Designing a minibinder against a DUF1569 domain-containing protein from Fluviicola

Target sequence: MIRKTLFSKQALQISIDRINQLQADKTPLWGKMNVSQMLDHCSETMKVARGEKELKRIFLSYILGSMMKESFYNDKPIPKNGPTHKDFIITTTSDFEKAKKELIDHLVAFQEAGMDKCTDAPHSFFGKITKEQWGLGMYKHLDHHLQQFGV

Starting binder sequence: MTKKELARLIYLAFKESGIAPKSLDFFEALAKELDPDEAEIVREAIQLYKENVSEDGEYLFEYYQ

Predicted starting complex, target first:
Amino acid sequence: MIRKTLFSKQALQISIDRINQLQADKTPLWGKMNVSQMLDHCSETMKVARGEKELKRIFLSYILGSMMKESFYNDKPIPKNGPTHKDFIITTTSDFEKAKKELIDHLVAFQEAGMDKCTDAPHSFFGKITKEQWGLGMYKHLDHHLQQFGV
Amino acid sequence: MTKKELARLIYLAFKESGIAPKSLDFFEALAKELDPDEAEIVREAIQLYKENVSEDGEYLFEYYQ
Repeated sequence: MIRKTLFSKQALQISIDRINQLQADKTPLWGKMNVSQMLDHCSETMKVARGEKELKRIFLSYILGSMMKESFYNDKPIPKNGPTHKDFIITTTSDFEKAKKELIDHLVAFQEAGMDKCTDAPHSFFGKITKEQWGLGMYKHLDHHLQQFGV
Repeated sequence: MTKKELARLIYLAFKESGIAPKSLDFFEALAKELDPDEAEIVREAIQLYKENVSEDGEYLFEYYQ
């Protein structure tokens, strides 16, 4: 299948349209997040991709992350129920409309800024990746979580 | 490094990183994308982890997403 990138205006618009289908009381098909927490989670990952937030690599990333690097940006789905560091688990619930707007704003800013503003930092698990690979992987991550909520 | 030595190294990396045993299904699924020899090494590491680590512990990484 053709991979999509968040640097694409067309893929961005498709993603925004899917986000706008979400409802505040939507329940997930898997995992523990409510919809507002999922939106905030995606905003935090976009901050990393935009260089506004930096995450440290863990020891496991240097072995498994390197072996599994292509999984970040390939055409295969992300497995369900991924692990999250306890310090990054979102335990509060923000206002749904505010969380939705914040994520859309980050996605628009990422696409408008283009590869020049994409982070130069390695991915905390997968290590060094190209800016093109960031665009592919970030679309894939967003698509995974939109599917998690049935949109 | 032998396949056994690498599997043990990955097992120790899971342990040092504090991965919850319930999260191992995620890594097992990712391993299916690897070459067969690499997938076998990762699956052996997962089996070692399941055999030696309690599901009732506290972990740095939890089954969440």

The site has two parts. The binder's three helices rest on a largely nonpolar surface formed by target Phe59, Leu60, Ile63, Leu64, Met67 and Met68, together with target Pro79 and Pro83. The binder's tail, residues 60 to 65, pairs with the target backbone from Gly82 to Lys86 and ends near target His41 and His145. Both chains have a Leu60, so target residues are marked as such, and all others belong to the binder.

Every structure and binding outcome here is computed, and none has been checked by experiment. Each mutant is made from the best design so far, the incumbent, and compared with it.

1. Against the target, the Glu33→Asp, Tyr64→Phe mutant is predicted to perform worse than the incumbent. The shorter Asp33 trades hydrogen bonds to target Ser71 and Asn74 for a salt bridge with target Lys76. Phe64, lacking a hydroxyl, loses the hydrogen bond to the backbone of target Ile90, along with the tyrosine's packing and its backbone bond to target Lys32. Either mutation could be responsible, and neither is kept.

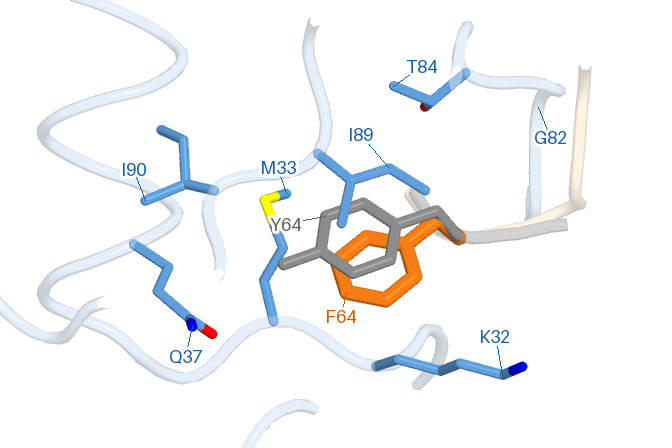
Tyr64→Phe near target Lys32, Met33, Thr84, Ile89 and Ile90, with the old side chain gray, the new one orange and target residues blue. Here and below, any dashes link polar atoms that lie close in one sampled model; the text goes by what most predictions agree on, which may be fewer bonds.

2. With Phe27→Val and Glu62→Val, the modelled complex seems far more loosely bound. The mutant cannot be placed reliably on the target. Phe27 lies against target Leu60, Leu64, Pro83 and Phe125, a space that valine is probably too small to fill. Glu62 bonds to target Thr84 through its backbone, so the missing ring is the likelier cause, although the pair does not isolate it.

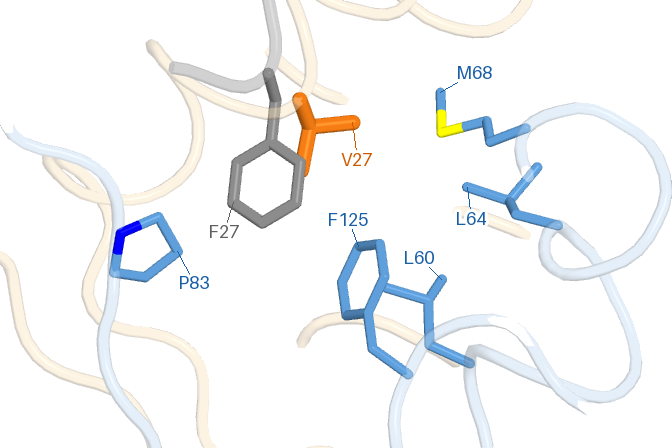
Phe27→Val among target Leu60, Leu64, Met68, Pro83 and Phe125.

3. Here is the call for Ser23→Asp with Gln65→Asn: predicted binding is down. Asp23 touches target Pro83 just as serine does. Asn65 retains a hydrogen bond to target Thr84 but gives up the rest of glutamine's polar network, including bonds to target His41, Gly82 and His145. Shorter reach may explain the loss, though the new charge at position 23 could contribute.

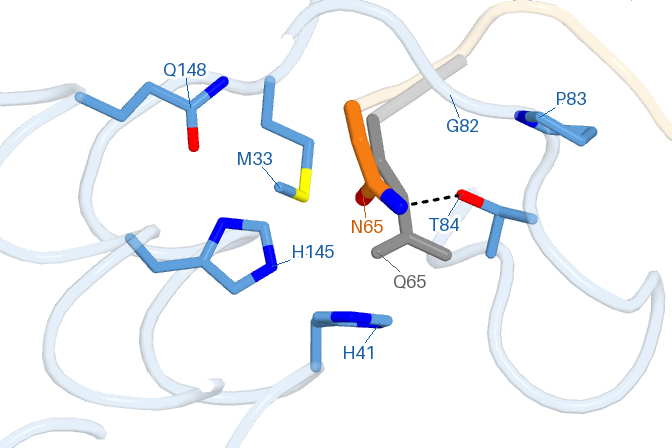
Gln65→Asn beside target His41, Gly82, Thr84 and His145.

4. Ala13→Val with Ser17→Val is predicted to render the binder less potent at binding the target. Val13 keeps alanine's partners, target Phe59 and Leu60. Val17 cannot reproduce serine's hydrogen bond to the backbone of target Leu60 and finds no lasting contact. Ile19 and Phe27 also come away from target Leu60, suggesting that the added bulk shifts the helices in a way that new contacts with target Asn81 and Met68 do not repay.

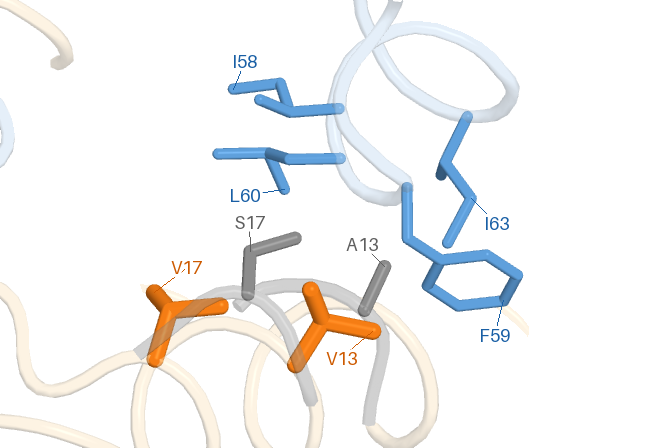
Ala13→Val and Ser17→Val opposite target Ile58, Phe59, Leu60 and Ile63.

5. The Ser17→Asn form is predicted to perform far worse against the target than the incumbent. Asn17 leans on target Ile58, and the hydrogen bond to the backbone of target Leu60 disappears. Both side chains are polar, so the likely issue is geometry: a small hydroxyl fits close to the target's main chain where a longer amide does not.

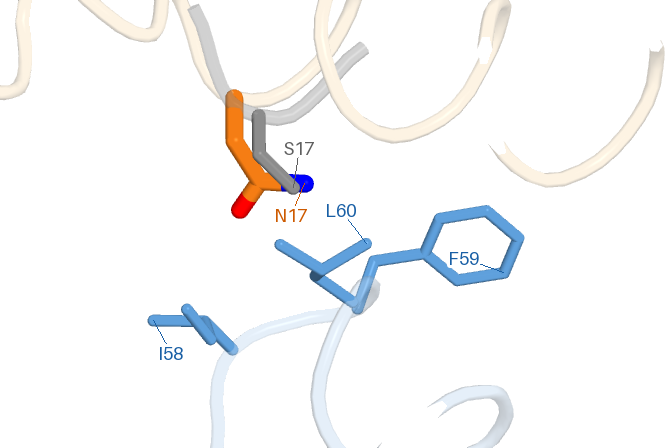
Ser17→Asn next to target Ile58, Phe59 and Leu60.

6. With Ser23→Glu and binder Leu60→Tyr, the computed complex seems more loosely bound. Glu23 stays against target Pro83. Tyr60, however, loses leucine's packing and backbone hydrogen bond with target Lys86 and only grazes target Ile89, while Ser17 and Tyr64 also lose hydrogen bonds. A loosened tail is a plausible cause, but the effects of the two mutations cannot be separated.

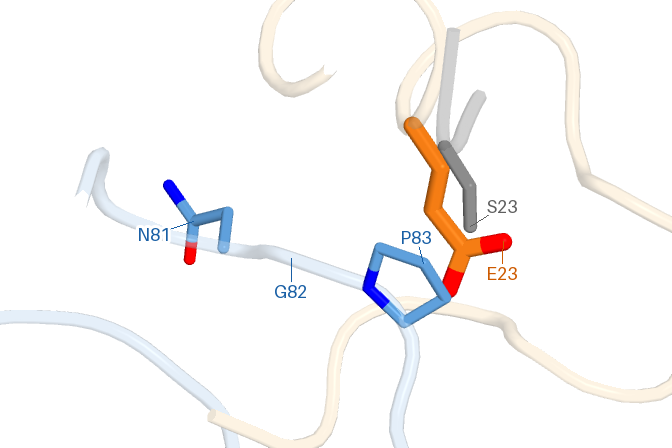
Ser23→Glu alongside target Asn81, Gly82 and Pro83.

7. For binder Leu60→Phe, the call is that predicted binding is flat. Phe60 no longer packs against target Lys86 but preserves the backbone hydrogen bond to it. The main chain seems to matter more here than the side chain. A tie leaves the incumbent in place.

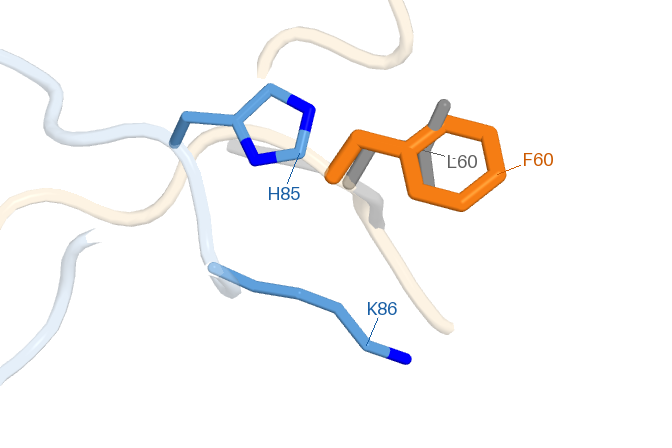
Binder Leu60→Phe beside target His85 and Lys86.

8. Binder Leu60→Val is expected to leave the design about equally potent at binding the target. Val60 shifts its packing from target Lys86 to target His85 and again holds the backbone bond. Valine suits an extended chain, which may be why it is tolerated. The starting design remains the incumbent.

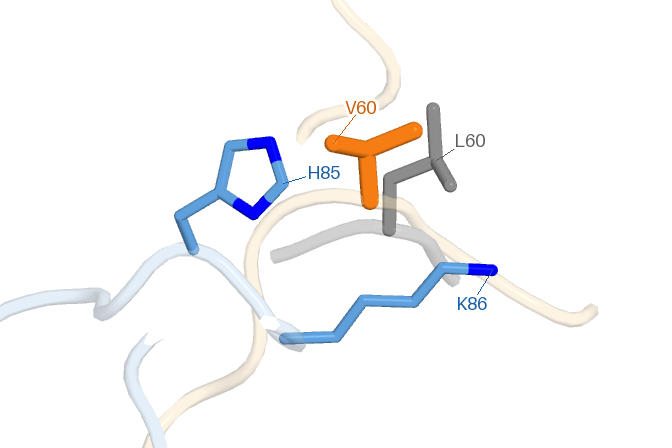
Binder Leu60→Val beside target His85 and Lys86.

9. Against the target, the Leu30→Asp form is predicted to perform far worse than the incumbent. Leu30, on the second helix, nestles against target Met68 and Pro79, whereas the mutant has no dependable binding position. Burying a carboxylate between nonpolar groups strips away its water without supplying a partner, which probably accounts for the damage.

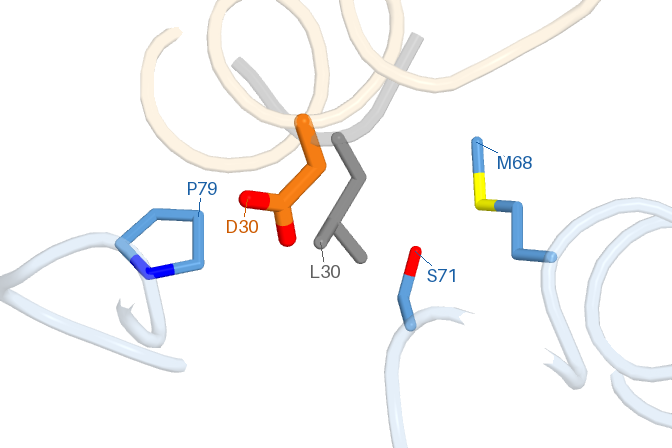
Leu30→Asp laid onto the incumbent's pose, near target Met68, Ser71 and Pro79.

10. With Leu34→Met and Glu62→His, the modelled complex seems more loosely bound. Met34 covers target Met67 and Met68 as leucine does, and His62 keeps the backbone bond to target Thr84 while adding contact with target Ile89. These local contacts do not explain the decline. Farther away, Ile10 leaves target Ile63 and Glu33 loses its bond to target Ser71, which may matter more.

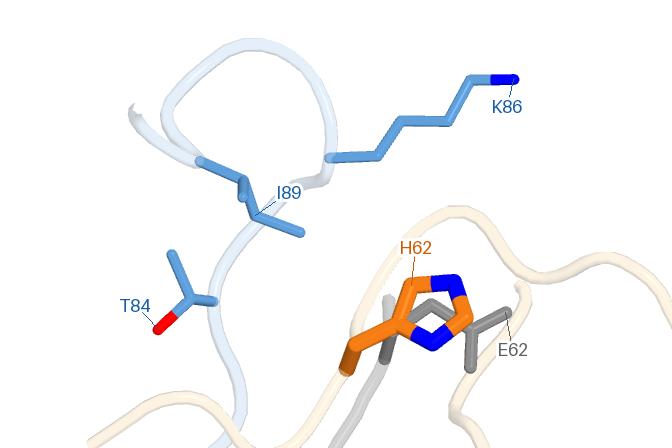
Glu62→His near target Thr84, Lys86 and Ile89.

11. Here is the call for Gln65→Leu: predicted binding is up. The terminal residue surrenders its hydrogen bonds to target His41, Thr84 and His145, among others. Leu65 instead fits against target Met33, His41, Gly82 and Thr84, with backbone bonds to target Asn81 and Gly82. A buried amide must repay the cost of leaving water, so a nonpolar group of similar size may be the better bargain here. The gain comes even though Ser17 loses its bond to target Leu60, so that bond alone may not explain the Asn17 result. This mutant becomes the incumbent.

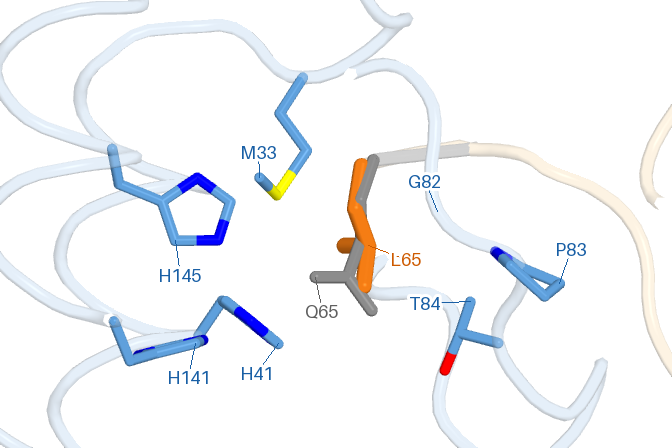
Gln65→Leu among target Met33, His41, Gly82, Thr84 and His145.

12. Ile19→Met with binder Leu60→Val is predicted to make the design more potent at binding the target than the incumbent. Ile19 touches target Leu60, while the longer, more flexible Met19 reaches target Pro83, and Phe26 gains contact with target Ile78. Val60 retains packing with target His85 and the backbone bond to target Lys86. Its earlier neutrality points toward methionine as the source of the gain, but Met19 is not tested alone. Both mutations join Leu65 in the new incumbent.

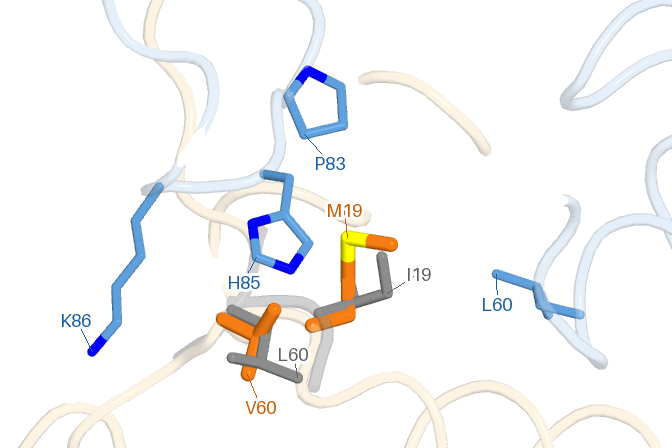
Binder Ile19→Met and Leu60→Val with target Leu60, Pro83, His85 and Lys86.

13. The Phe61→Arg form is predicted to perform far worse against the target than the incumbent. The ring of Phe61 sits against target Ile58, Thr84 and His85, but arginine makes no persistent contact. Neighboring Val60 also loses its packing and backbone bond, suggesting that the ring anchors this end of the tail.

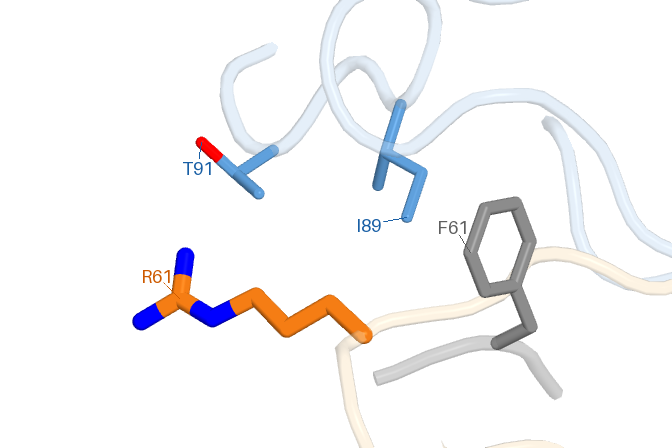
Phe61→Arg near target Ile89 and Thr91, with the old binder laid onto the new pose.

14. With Ala13→Ile, the computed complex seems far more loosely bound. Ile13 keeps target Phe59 and Leu60 as partners and adds target Ile63, so lost contacts are not the explanation. The first helix may approach the target too closely to accommodate a branched side chain, a reading that also fits the earlier mutant containing Val13.

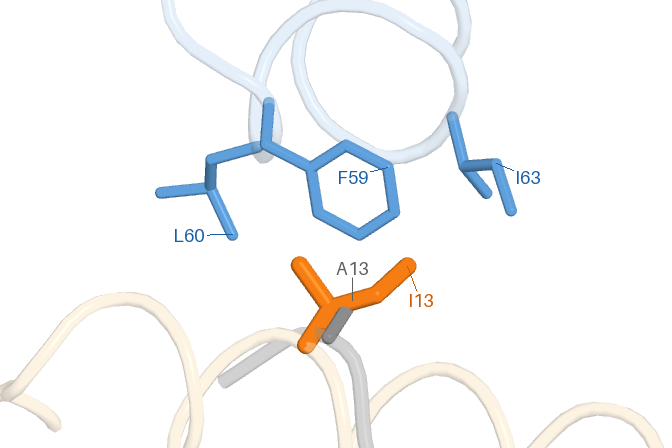
Ala13→Ile facing target Phe59, Leu60 and Ile63.

15. For Phe26→Met with Glu33→Ile, the call is that predicted binding is sharply down. No trustworthy arrangement of the complex emerges. In the incumbent, Phe26 spreads across target Ile78, Pro79, Gly82 and Pro83, and Glu33 hydrogen bonds to target Ser71 and Asn74. Methionine lacks the flat face that stacks well on proline, and isoleucine's side chain cannot hydrogen bond, so either change could unseat the second helix.

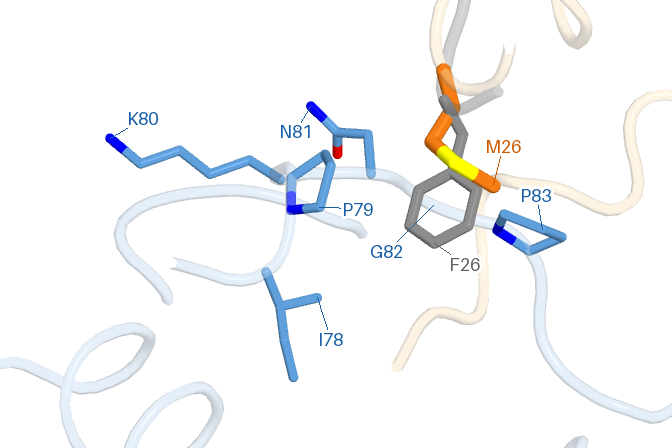
Phe26→Met along the target segment from Ile78 to Pro83.

16. Glu38→Asp is expected to leave the binder about as potent at binding the target as the incumbent. Both acids touch target Met67 from the third helix. Shortening the side chain preserves charge and contact, apparently at little cost, but the mutation is not carried forward.

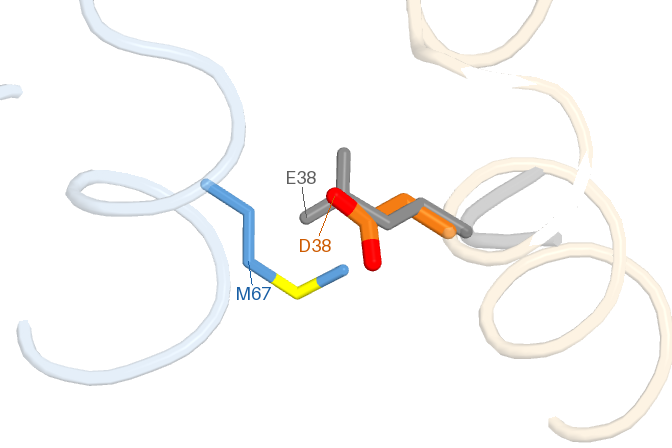
Glu38→Asp beside target Met67.

17. Against the target, the Phe14→Lys, Phe61→Lys mutant is predicted to perform far worse than the incumbent. Its position on the target is too uncertain for new contacts to be read. Phe14 ordinarily covers target Leu60 and Leu64, and Phe61 meets target Ile58, Thr84 and His85, so charges replace rings in both parts of the interface. The result agrees with Phe61→Arg but leaves the separate cost at position 14 unknown.

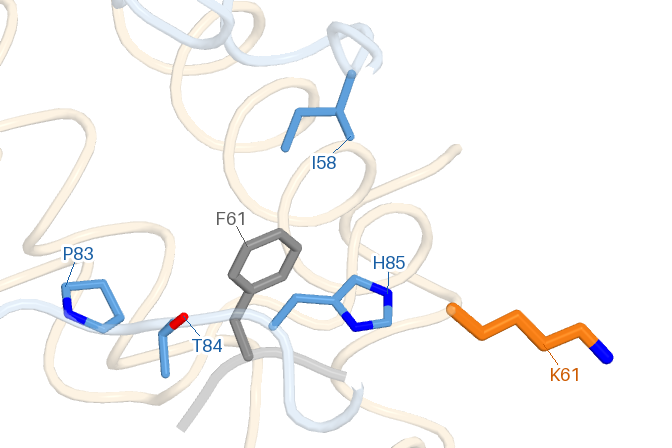
Phe61→Lys laid onto the incumbent's pose, near target Ile58, Pro83, Thr84 and His85.

18. With Glu16→Tyr, the modelled complex seems more loosely bound. Glu16, on the first helix, only brushes target Phe59, and tyrosine establishes no stable contact despite the nearby ring. Leu65 gains a backbone hydrogen bond to target Gln148, so the contacts offer no clear reason for the decline.

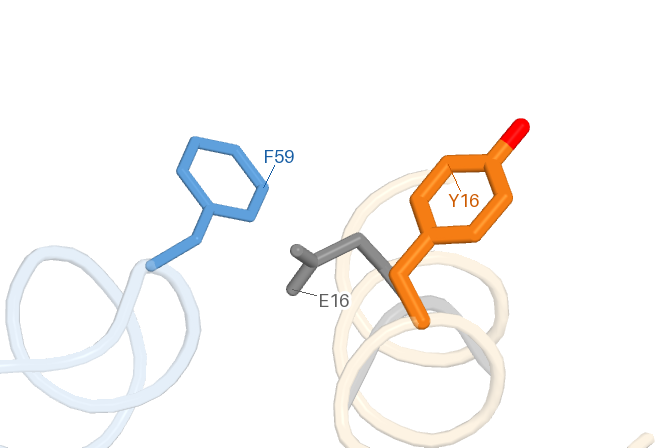
Glu16→Tyr near target Phe59.

The best design overall is mutant 12, which carries Ile19→Met, Leu60→Val and Gln65→Leu. It is predicted to bind far better than the starting design, and its interface is modelled with confidence.

Final binder sequence: MTKKELARLIYLAFKESGMAPKSLDFFEALAKELDPDEAEIVREAIQLYKENVSEDGEYVFEYYL

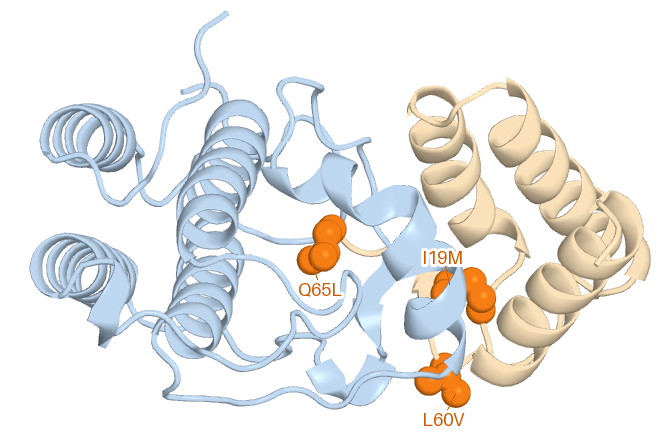
The whole final complex, with the target pale blue, the binder pale orange and the side chains that differ from the start shown as orange spheres.

On the binder's helices, the predictions favor a nonpolar face matched to the target's helical surface and prolines. Phe14, Phe26, Phe27 and Leu30 carry this face, although only Leu30 is tested alone. Positions 13 and 17 do best with small side chains, alanine and serine. Methionine appears to suit position 19, and glutamate at 33 has the reach to bond with target Ser71 and Asn74.

Along the tail, the predictions favor intact backbone pairing with target Gly82, Thr84 and Lys86, supported by Phe61 and probably Tyr64, and ending in a nonpolar leucine at 65. Position 60 accepts leucine, phenylalanine or valine, much as position 38 on the third helix accepts either acid. The changes to avoid are charge at the packing positions 30 and 61, extra bulk at 13 and 17, and removal of the interface's aromatic rings. Added contacts or hydrogen bonds do not by themselves improve predicted binding, which seems to depend more on how well each side chain's size and polarity fit its surroundings.